Designing a nanobody against a helix-turn-helix domain

A helical surface that mixes oily and charged side chains poses a double problem. A binder must cover the nonpolar groups without stranding the neighboring charges, which give up water when buried. Our example is a helix-turn-helix conjugative transposon-like domain-containing protein from Paenibacillaceae, and the binder is a nanobody. Every complex here is a model, and every binding outcome is a prediction drawn from one.

The target sequence: MENKDDAEMITDRQLLELMQAVRQKDPEAMLQLIQLYKEDIVNISKFIHMPKEDAVSEIILEFLEYIQRSD

The starting nanobody: QVQLVETGGGLVQTGGSLRLSCKASGRSIRLYNMGWFRQAPGKERDFVAKISWIGGSTTYADSVKGRFTISRDNASNMVYLLMNNLKPEDTAVYYCAAESILRYIMDLGDDYDYWGQGTQVTVSS

The predicted pose of the binder on its target:
């Protein structure tokens, strides 16, 4: 059974560590980050005038690129 | 990964009009709040106008309210600043900027993530 509550209850430190792993292109970390924000991603997709799956894909791409952008 | 390029600047007389354009490339601006800023020589960069990613809500600096209009066209990936009744005080380099809505989702605070190189506007007497 997927434990969604545990993923949503991570600390700020744990979130920063997850983001750091995403910046290093860890595929497992990328999936965990998307899952953590899944509800927000779905909610935002409702305001985009395109098919839902395309809208969700756009938001996920923006998410990953935003985290992975170089400083 | 958004690149912003401003055009439409130039020399114009007091009372004249200009329309600045900002073309975005790399990614759609659909998920971005867009803004215009300006910087006169030796001064700090000042806010001019902002347009929300959703609903088209706009905000203007007091000094330009009623004279400037910001707009966006997500289909063409463009942002515009229509400047009417220009004054010498409007002389500056104008910058287009983009703020990802993900900053709000991730609670990262307000800031603009991408900036253009600017276009010069000079208003003569």
């Amino acid at each position: 059974m997927e434990n969604k509550d545990d993923a949503e209850m991570i600390t700020d430190r744990q979130l920063l560590e997850l983001m750091q792993a995403v910046r290093q292109k860890d595929p497992e970390a990328m999936l965990q980050l998307i899952q953590l924000y899944k509800e927000d991603i779905v909610n935002i997709s409702k305001f985009i005038h395109m098919p839902k799956e395309d809208a969700v894909s756009e938001i996920i791409l923006e998410f990953l690129e935003y985290i992975q952008r170089s400083d | 990964q958004v690149q912003l390029v401003e055009t439409g600047g130039g020399l114009v007389q007091t009372g004249g009009s200009l329309r600045l354009s900002c073309k975005a490339s790399g990614r759609s601006i659909r998920l971005y709040n867009m803004g215009w800023f300006r910087q006169a020589p030796g001064k700090e960069r000042d806010f001019v106008a902002k347009i929300s990613w959703i609903g088209g809500s706009t905000t203007y600096a007091d000094s330009v309210k009623g004279r400037f209009t910001i707009s966006r066209d997500n289909a063409s990936n463009m942002v515009y600043l229509l400047m009417n009744n220009l004054k010498p005080e409007d002389t500056a380099v104008y910058y287009c900027a983009a703020e990802s809505i993900l900053r709000y989702i991730m609670d990262l605070g307000d800031d603009y993530d991408y900036w253009g190189q600017g276009t010069q506007v000079t208003v003569s007497s």

Numbering is sequential along each chain and follows no antibody scheme. At the start, the binder's CDR1 loop meets the target's acidic E62 and E65, CDR2 rests on its I44 and F47, and CDR3 covers a patch including its Y37, F63 and Y66. Substitutions always refer to the binder, and each mutant is compared with the template, the best design so far.

The mutant combining R27E and R30S in CDR1 with I54T in CDR2 scores below the template. The binder's R27 forms salt bridges with the target's E62 and E65, its R30 grazes the target's I48 and M50, and its I54 lies against the target's F47. Placing an acid beside acids could be costly, but the mutant has no reliable pose in which to check this.

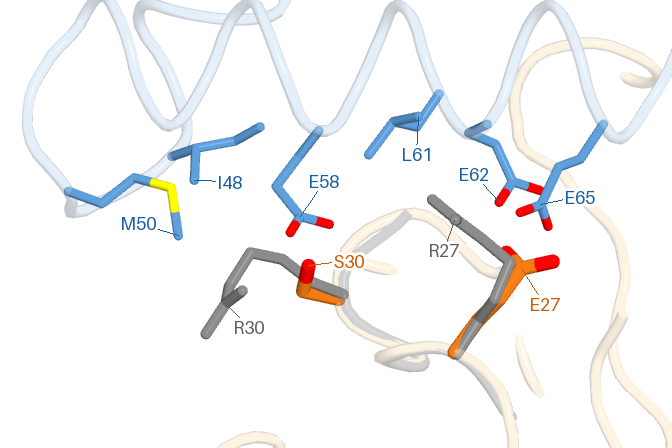
R27E and R30S near the target's I48, M50, E62 and E65, with the mutant laid onto the template's pose; in close-ups, old side chains are gray, new ones orange and target residues blue. Dashes in these pictures mark polar contacts in a single prediction; the text goes by what most predictions agree on, which may be fewer bonds.

Y32H in CDR1 leaves predicted affinity essentially unchanged and is not adopted. Histidine keeps the tyrosine's hydrogen bond to the target's E62 but not its packing there, suggesting that the larger ring adds little.

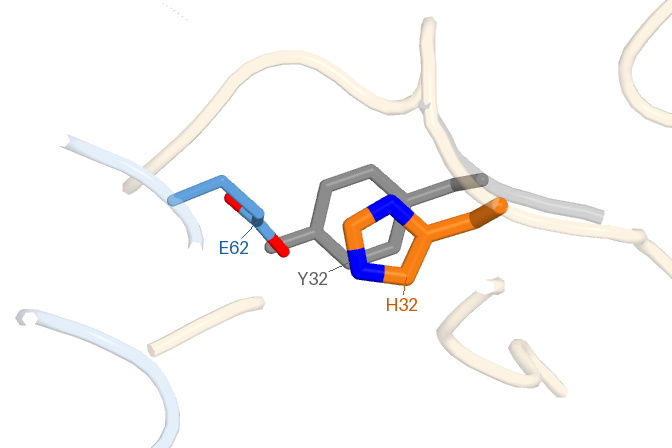
Y32H beside the target's E62.

L102I with D107G, both in CDR3, is strongly favored by the calculation and gives a new template. Isoleucine touches the same target residues as leucine, E62, F63 and Y66, while position 107 has no stable contact before or after. The binder's L31 now also reaches the target's E58, and its I105 the target's F63. Earlier branching at 102 or a freer backbone at 107 may help seat the loop, but their effects cannot be separated.

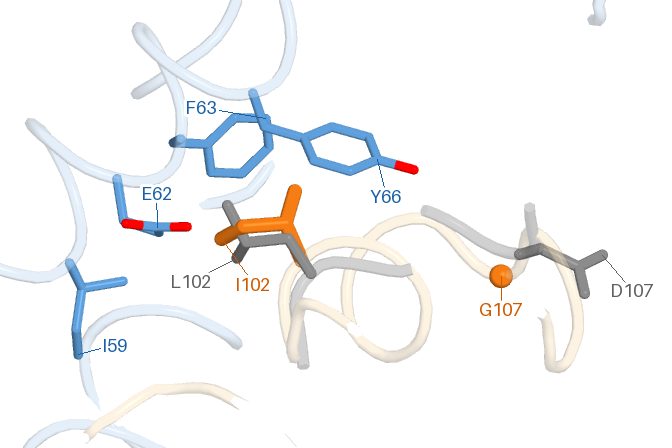
L102I and D107G, with the target's I59, E62, F63 and Y66.

With M106L in CDR3, the modelled interface improves, and the substitution is carried forward. Methionine reaches the target's M19, Y37, F63 and I67; leucine keeps Y37 and F63 and trades the others for Y66. A compact, less flexible side chain plausibly fits these aromatic rings better.

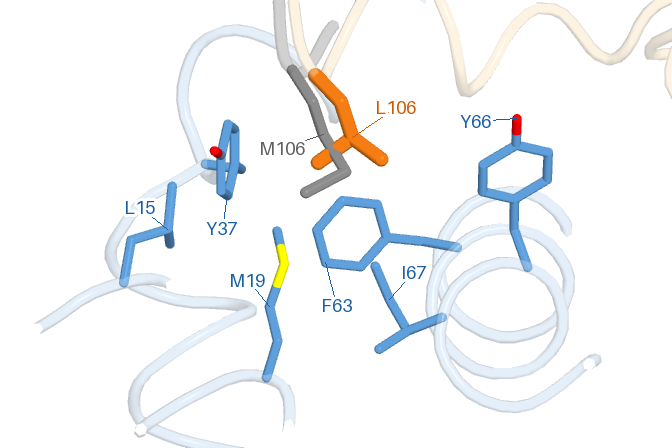
M106L among the target's M19, Y37, F63, Y66 and I67.

Combining I102L and L106F lowers predicted affinity sharply. Both of the template's side chains sit against the target's F63 and Y66, and the mutant finds no dependable pose. Reshaping two neighbors on one patch may spoil their joint fit, even though both remain hydrophobic.

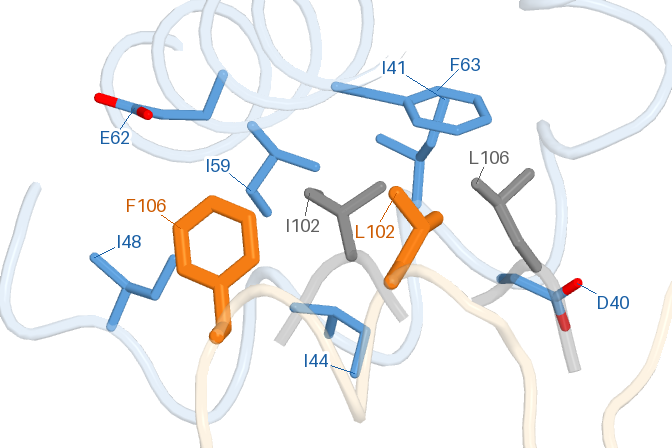
I102L and L106F, with the target's I44, I59, E62 and F63.

Y32H together with the CDR3 substitutions G109P and Y114D scores above the template, and all three are kept. The binder's H32 retains the hydrogen bond to the target's E62, and position 109 still has no steady partner. Where tyrosine only brushes the target's R69, D114 forms a salt bridge, a plausible but unisolated source of the gain. The binder's framework residue Q1 picks up the target's E65 and R69, and its W53 the target's I48, while its R27 loses the bridge to E65.

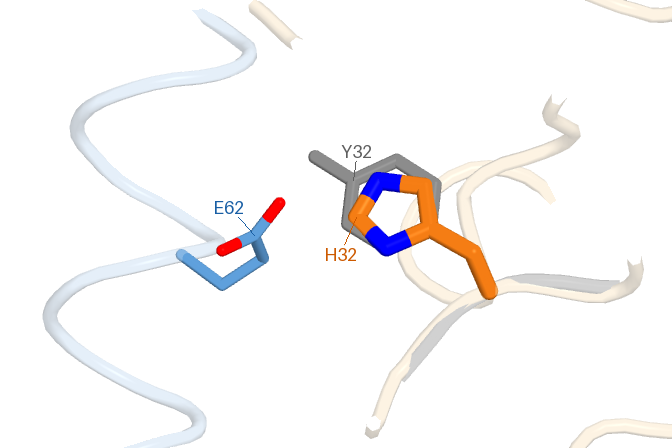
Y32H with the target's E62.

The calculation strongly disfavors R30L paired with D113Y in CDR3. In the current template, the binder's R30 forms a salt bridge with the target's E58; leucine instead leans on the target's I48. The binder's D113 hydrogen-bonds to the target's Y66 and makes a backbone hydrogen bond with R69, whereas tyrosine holds no lasting contact. Losing polar anchors in both loops probably outweighs the new packing.

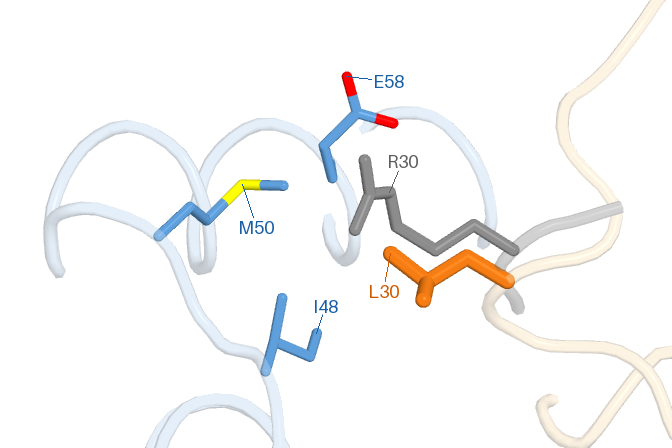
R30L near the target's I48, M50 and E58.

Predicted affinity is much lower for R27D, L31V and D114Y together. Position 27 exchanges a salt bridge to the target's E62 for a like-charge approach to its E58. In CDR1, valine loses all of leucine's packing on the target's I48, E58, I59 and E62. Tyrosine at 114 hydrogen-bonds to the target's E62 and R69 but cannot form an ion pair. Each change offers a possible explanation.

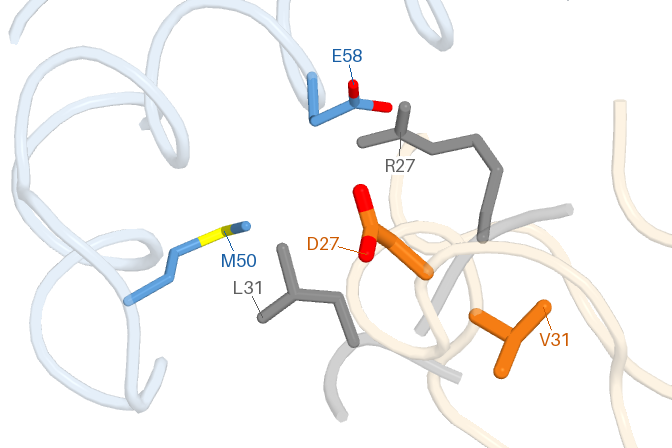
R27D and L31V near the target's M50 and E58, with the old binder laid onto the new pose.

With R30K, I102V and L106D, the modelled interface deteriorates severely. The binder adopts a different pose: K30 meets the target's L61 instead of E58, V102 moves to its E53, V56 and S57, and D106 hardly reaches its K38. A carboxylate is a poor match for the aromatic patch that leucine covers, which may explain the move.

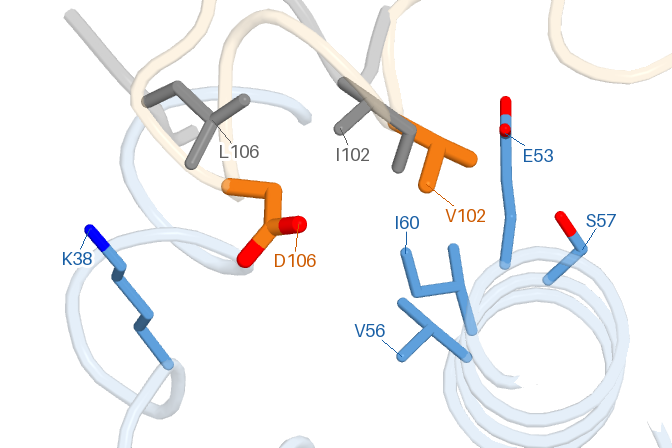
I102V and L106D with the target's K38, E53, V56 and S57, the old binder laid onto the new pose.

I54Y with D113T is disfavored by the calculation. Tyrosine fails to keep isoleucine's contact with the target's F47. Threonine hydrogen-bonds to the target's R69 but lets go of Y66, so a polar group alone seems not to reproduce aspartate's role.

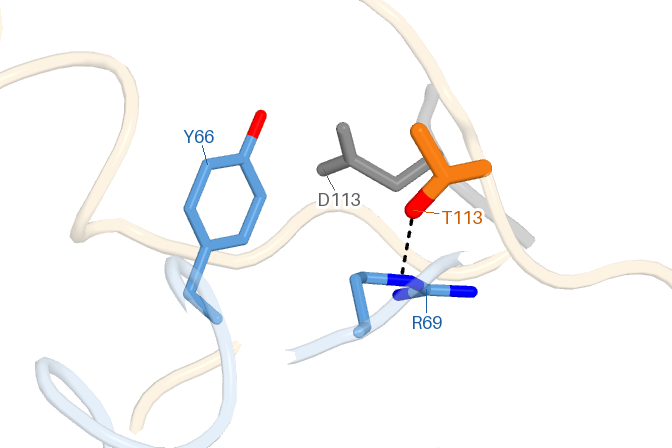
D113T beside the target's Y66 and R69.

The mutant carrying R30K and, in CDR3, S100G scores far below the template. Lysine keeps the positive charge, yet lies against the target's M50 instead of pairing with E58, perhaps for want of arginine's reach and broad guanidinium group. Glycine gives up serine's packing on the target's Y66, and the binder's D113 loses its hydrogen bond to that ring's hydroxyl.

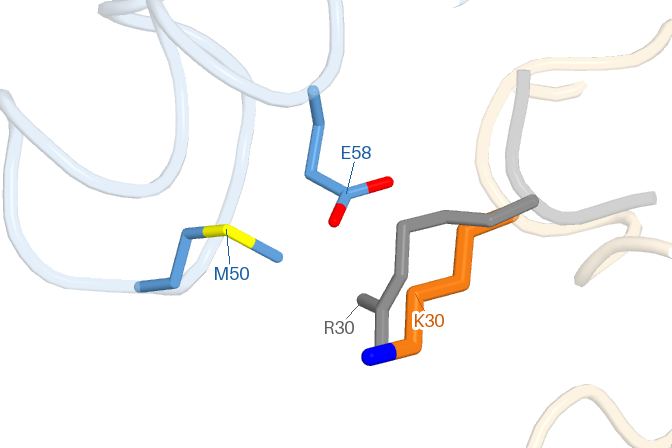
R30K near the target's M50 and E58.

For I54L with L106F, predicted affinity is lower. Leucine at 54 still touches the target's F47, and phenylalanine at 106 retains the target's Y37, F63 and Y66 while adding I67. However, the binder's D113 comes away from Y66. The larger ring may gain local contact at the expense of the fit nearby.

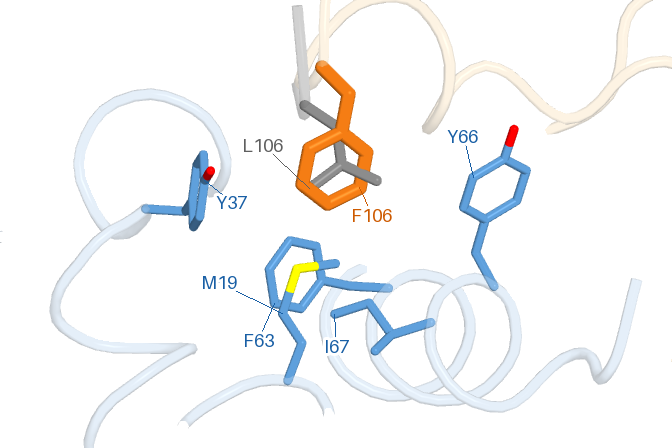
L106F among the target's M19, Y37, F63, Y66 and I67.

L31F with I102Y is heavily disfavored by the calculation. The template's two aliphatic side chains both press on the target's E62 and its hydrophobic neighbors. Aromatic rings may be too bulky here, although no trustworthy pose emerges to show a clash.

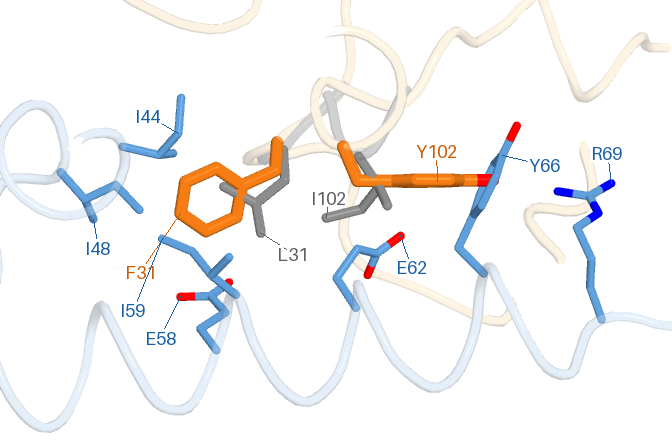
L31F and I102Y near the target's I48, I59, E62 and Y66, with the mutant laid onto the template's pose.

D113V and D114W together make the modelled interface deteriorate markedly. Valine loses aspartate's contacts with the target's Y66 and R69, and tryptophan trades the R69 salt bridge for packing on Y66. Nonpolar bulk appears a poor replacement for acids beside this arginine.

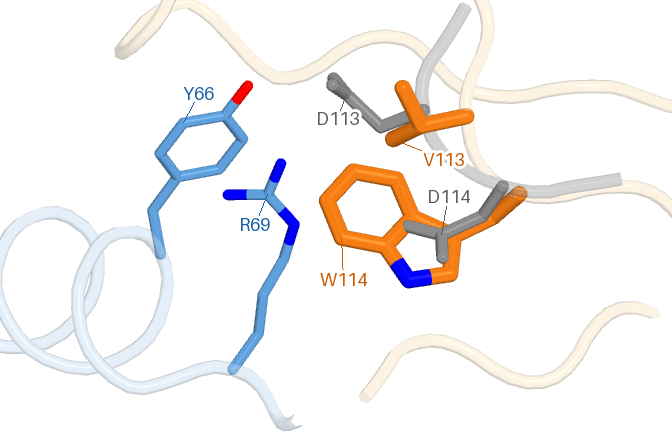
D113V and D114W with the target's Y66 and R69.

R27Y alone scores far below the template. Arginine's salt bridge to the target's E62 and its packing on E62 and E65 give way to a model with no settled pose. A large, rigid ring may be hard to accommodate beside these acids.

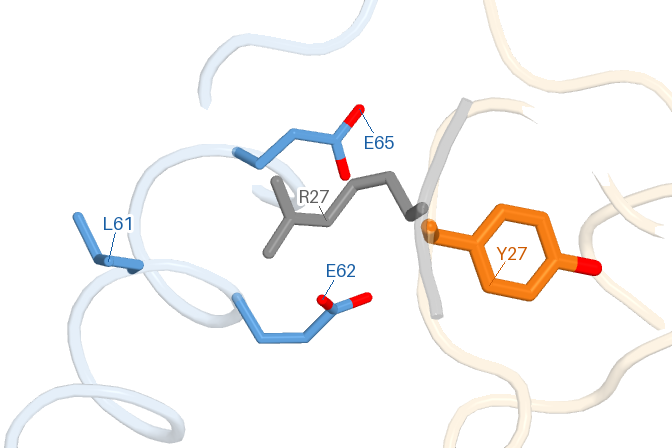
R27Y near the target's L61, E62 and E65, with the mutant laid onto the template's pose.

R27N scores about level with the template, which stays in place. Asparagine replaces the salt bridge with a hydrogen bond to the target's E62. Positive charge therefore seems dispensable here if a compact, neutral side chain can still engage the carboxylate.

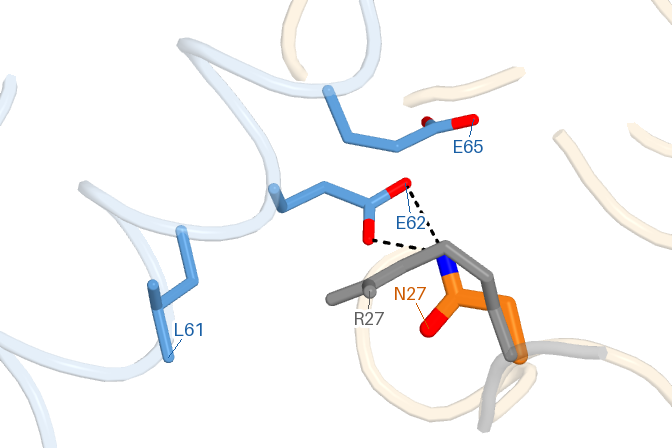
R27N near the target's L61, E62 and E65.

With S100Y, Y104E and D113I, all in CDR3, predicted affinity is far lower. In the template, the binder's S100 and D113 contact the target's Y66, and its Y104 covers the target's I44. Crowding, a charge on a nonpolar surface and lost hydrogen bonds could all contribute, but the pose is too uncertain to tell.

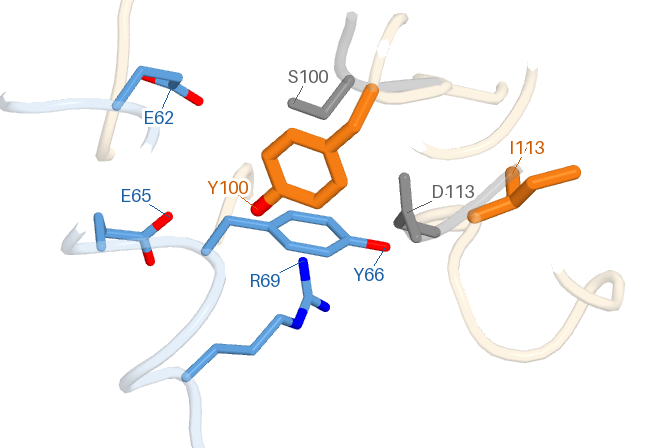
S100Y and D113I near the target's E62, E65, Y66 and R69, with the mutant laid onto the template's pose.

The best design overall carries Y32H, L102I, M106L, D107G, G109P and Y114D. It scores far above the starting nanobody, and its interface is predicted with confidence.

Its sequence: QVQLVETGGGLVQTGGSLRLSCKASGRSIRLHNMGWFRQAPGKERDFVAKISWIGGSTTYADSVKGRFTISRDNASNMVYLLMNNLKPEDTAVYYCAAESIIRYILGLPDDYDDWGQGTQVTVSS

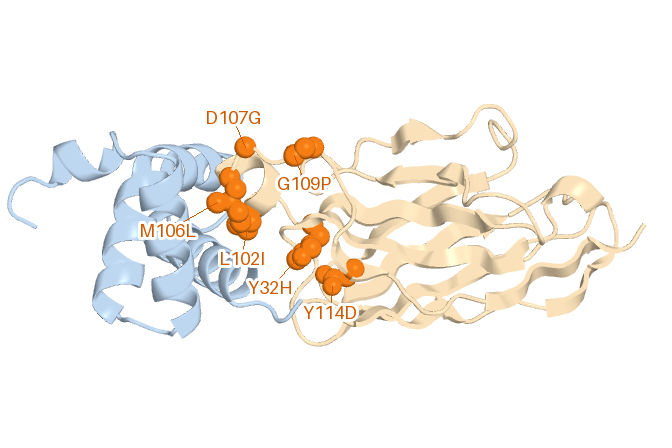
The final complex, with the target pale blue, the binder pale orange and side chains that differ from the start as orange spheres.

For this target, the predictions favor medium-sized aliphatic side chains at the center. The binder's I102, I105 and L106 cover the patch around the target's Y37, F63 and Y66, while its L31 packs on the target's I48 and I59. The binder's W53, I54 and Y104 cover the target's I44 and F47.

Around that center, the predictions favor matched polar partners: arginine at binder position 30 for the target's E58, arginine or asparagine at 27 and histidine or tyrosine at 32 for its E62, a small serine at 100 against its Y66, and aspartates at 113 and 114 for its Y66 and R69. They argue against tyrosine at 27. With less certainty, since these changes come in combinations, they also argue against acids at 27 or 106, aromatic rings at 31, 102 or 106, and replacing R30 or either aspartate.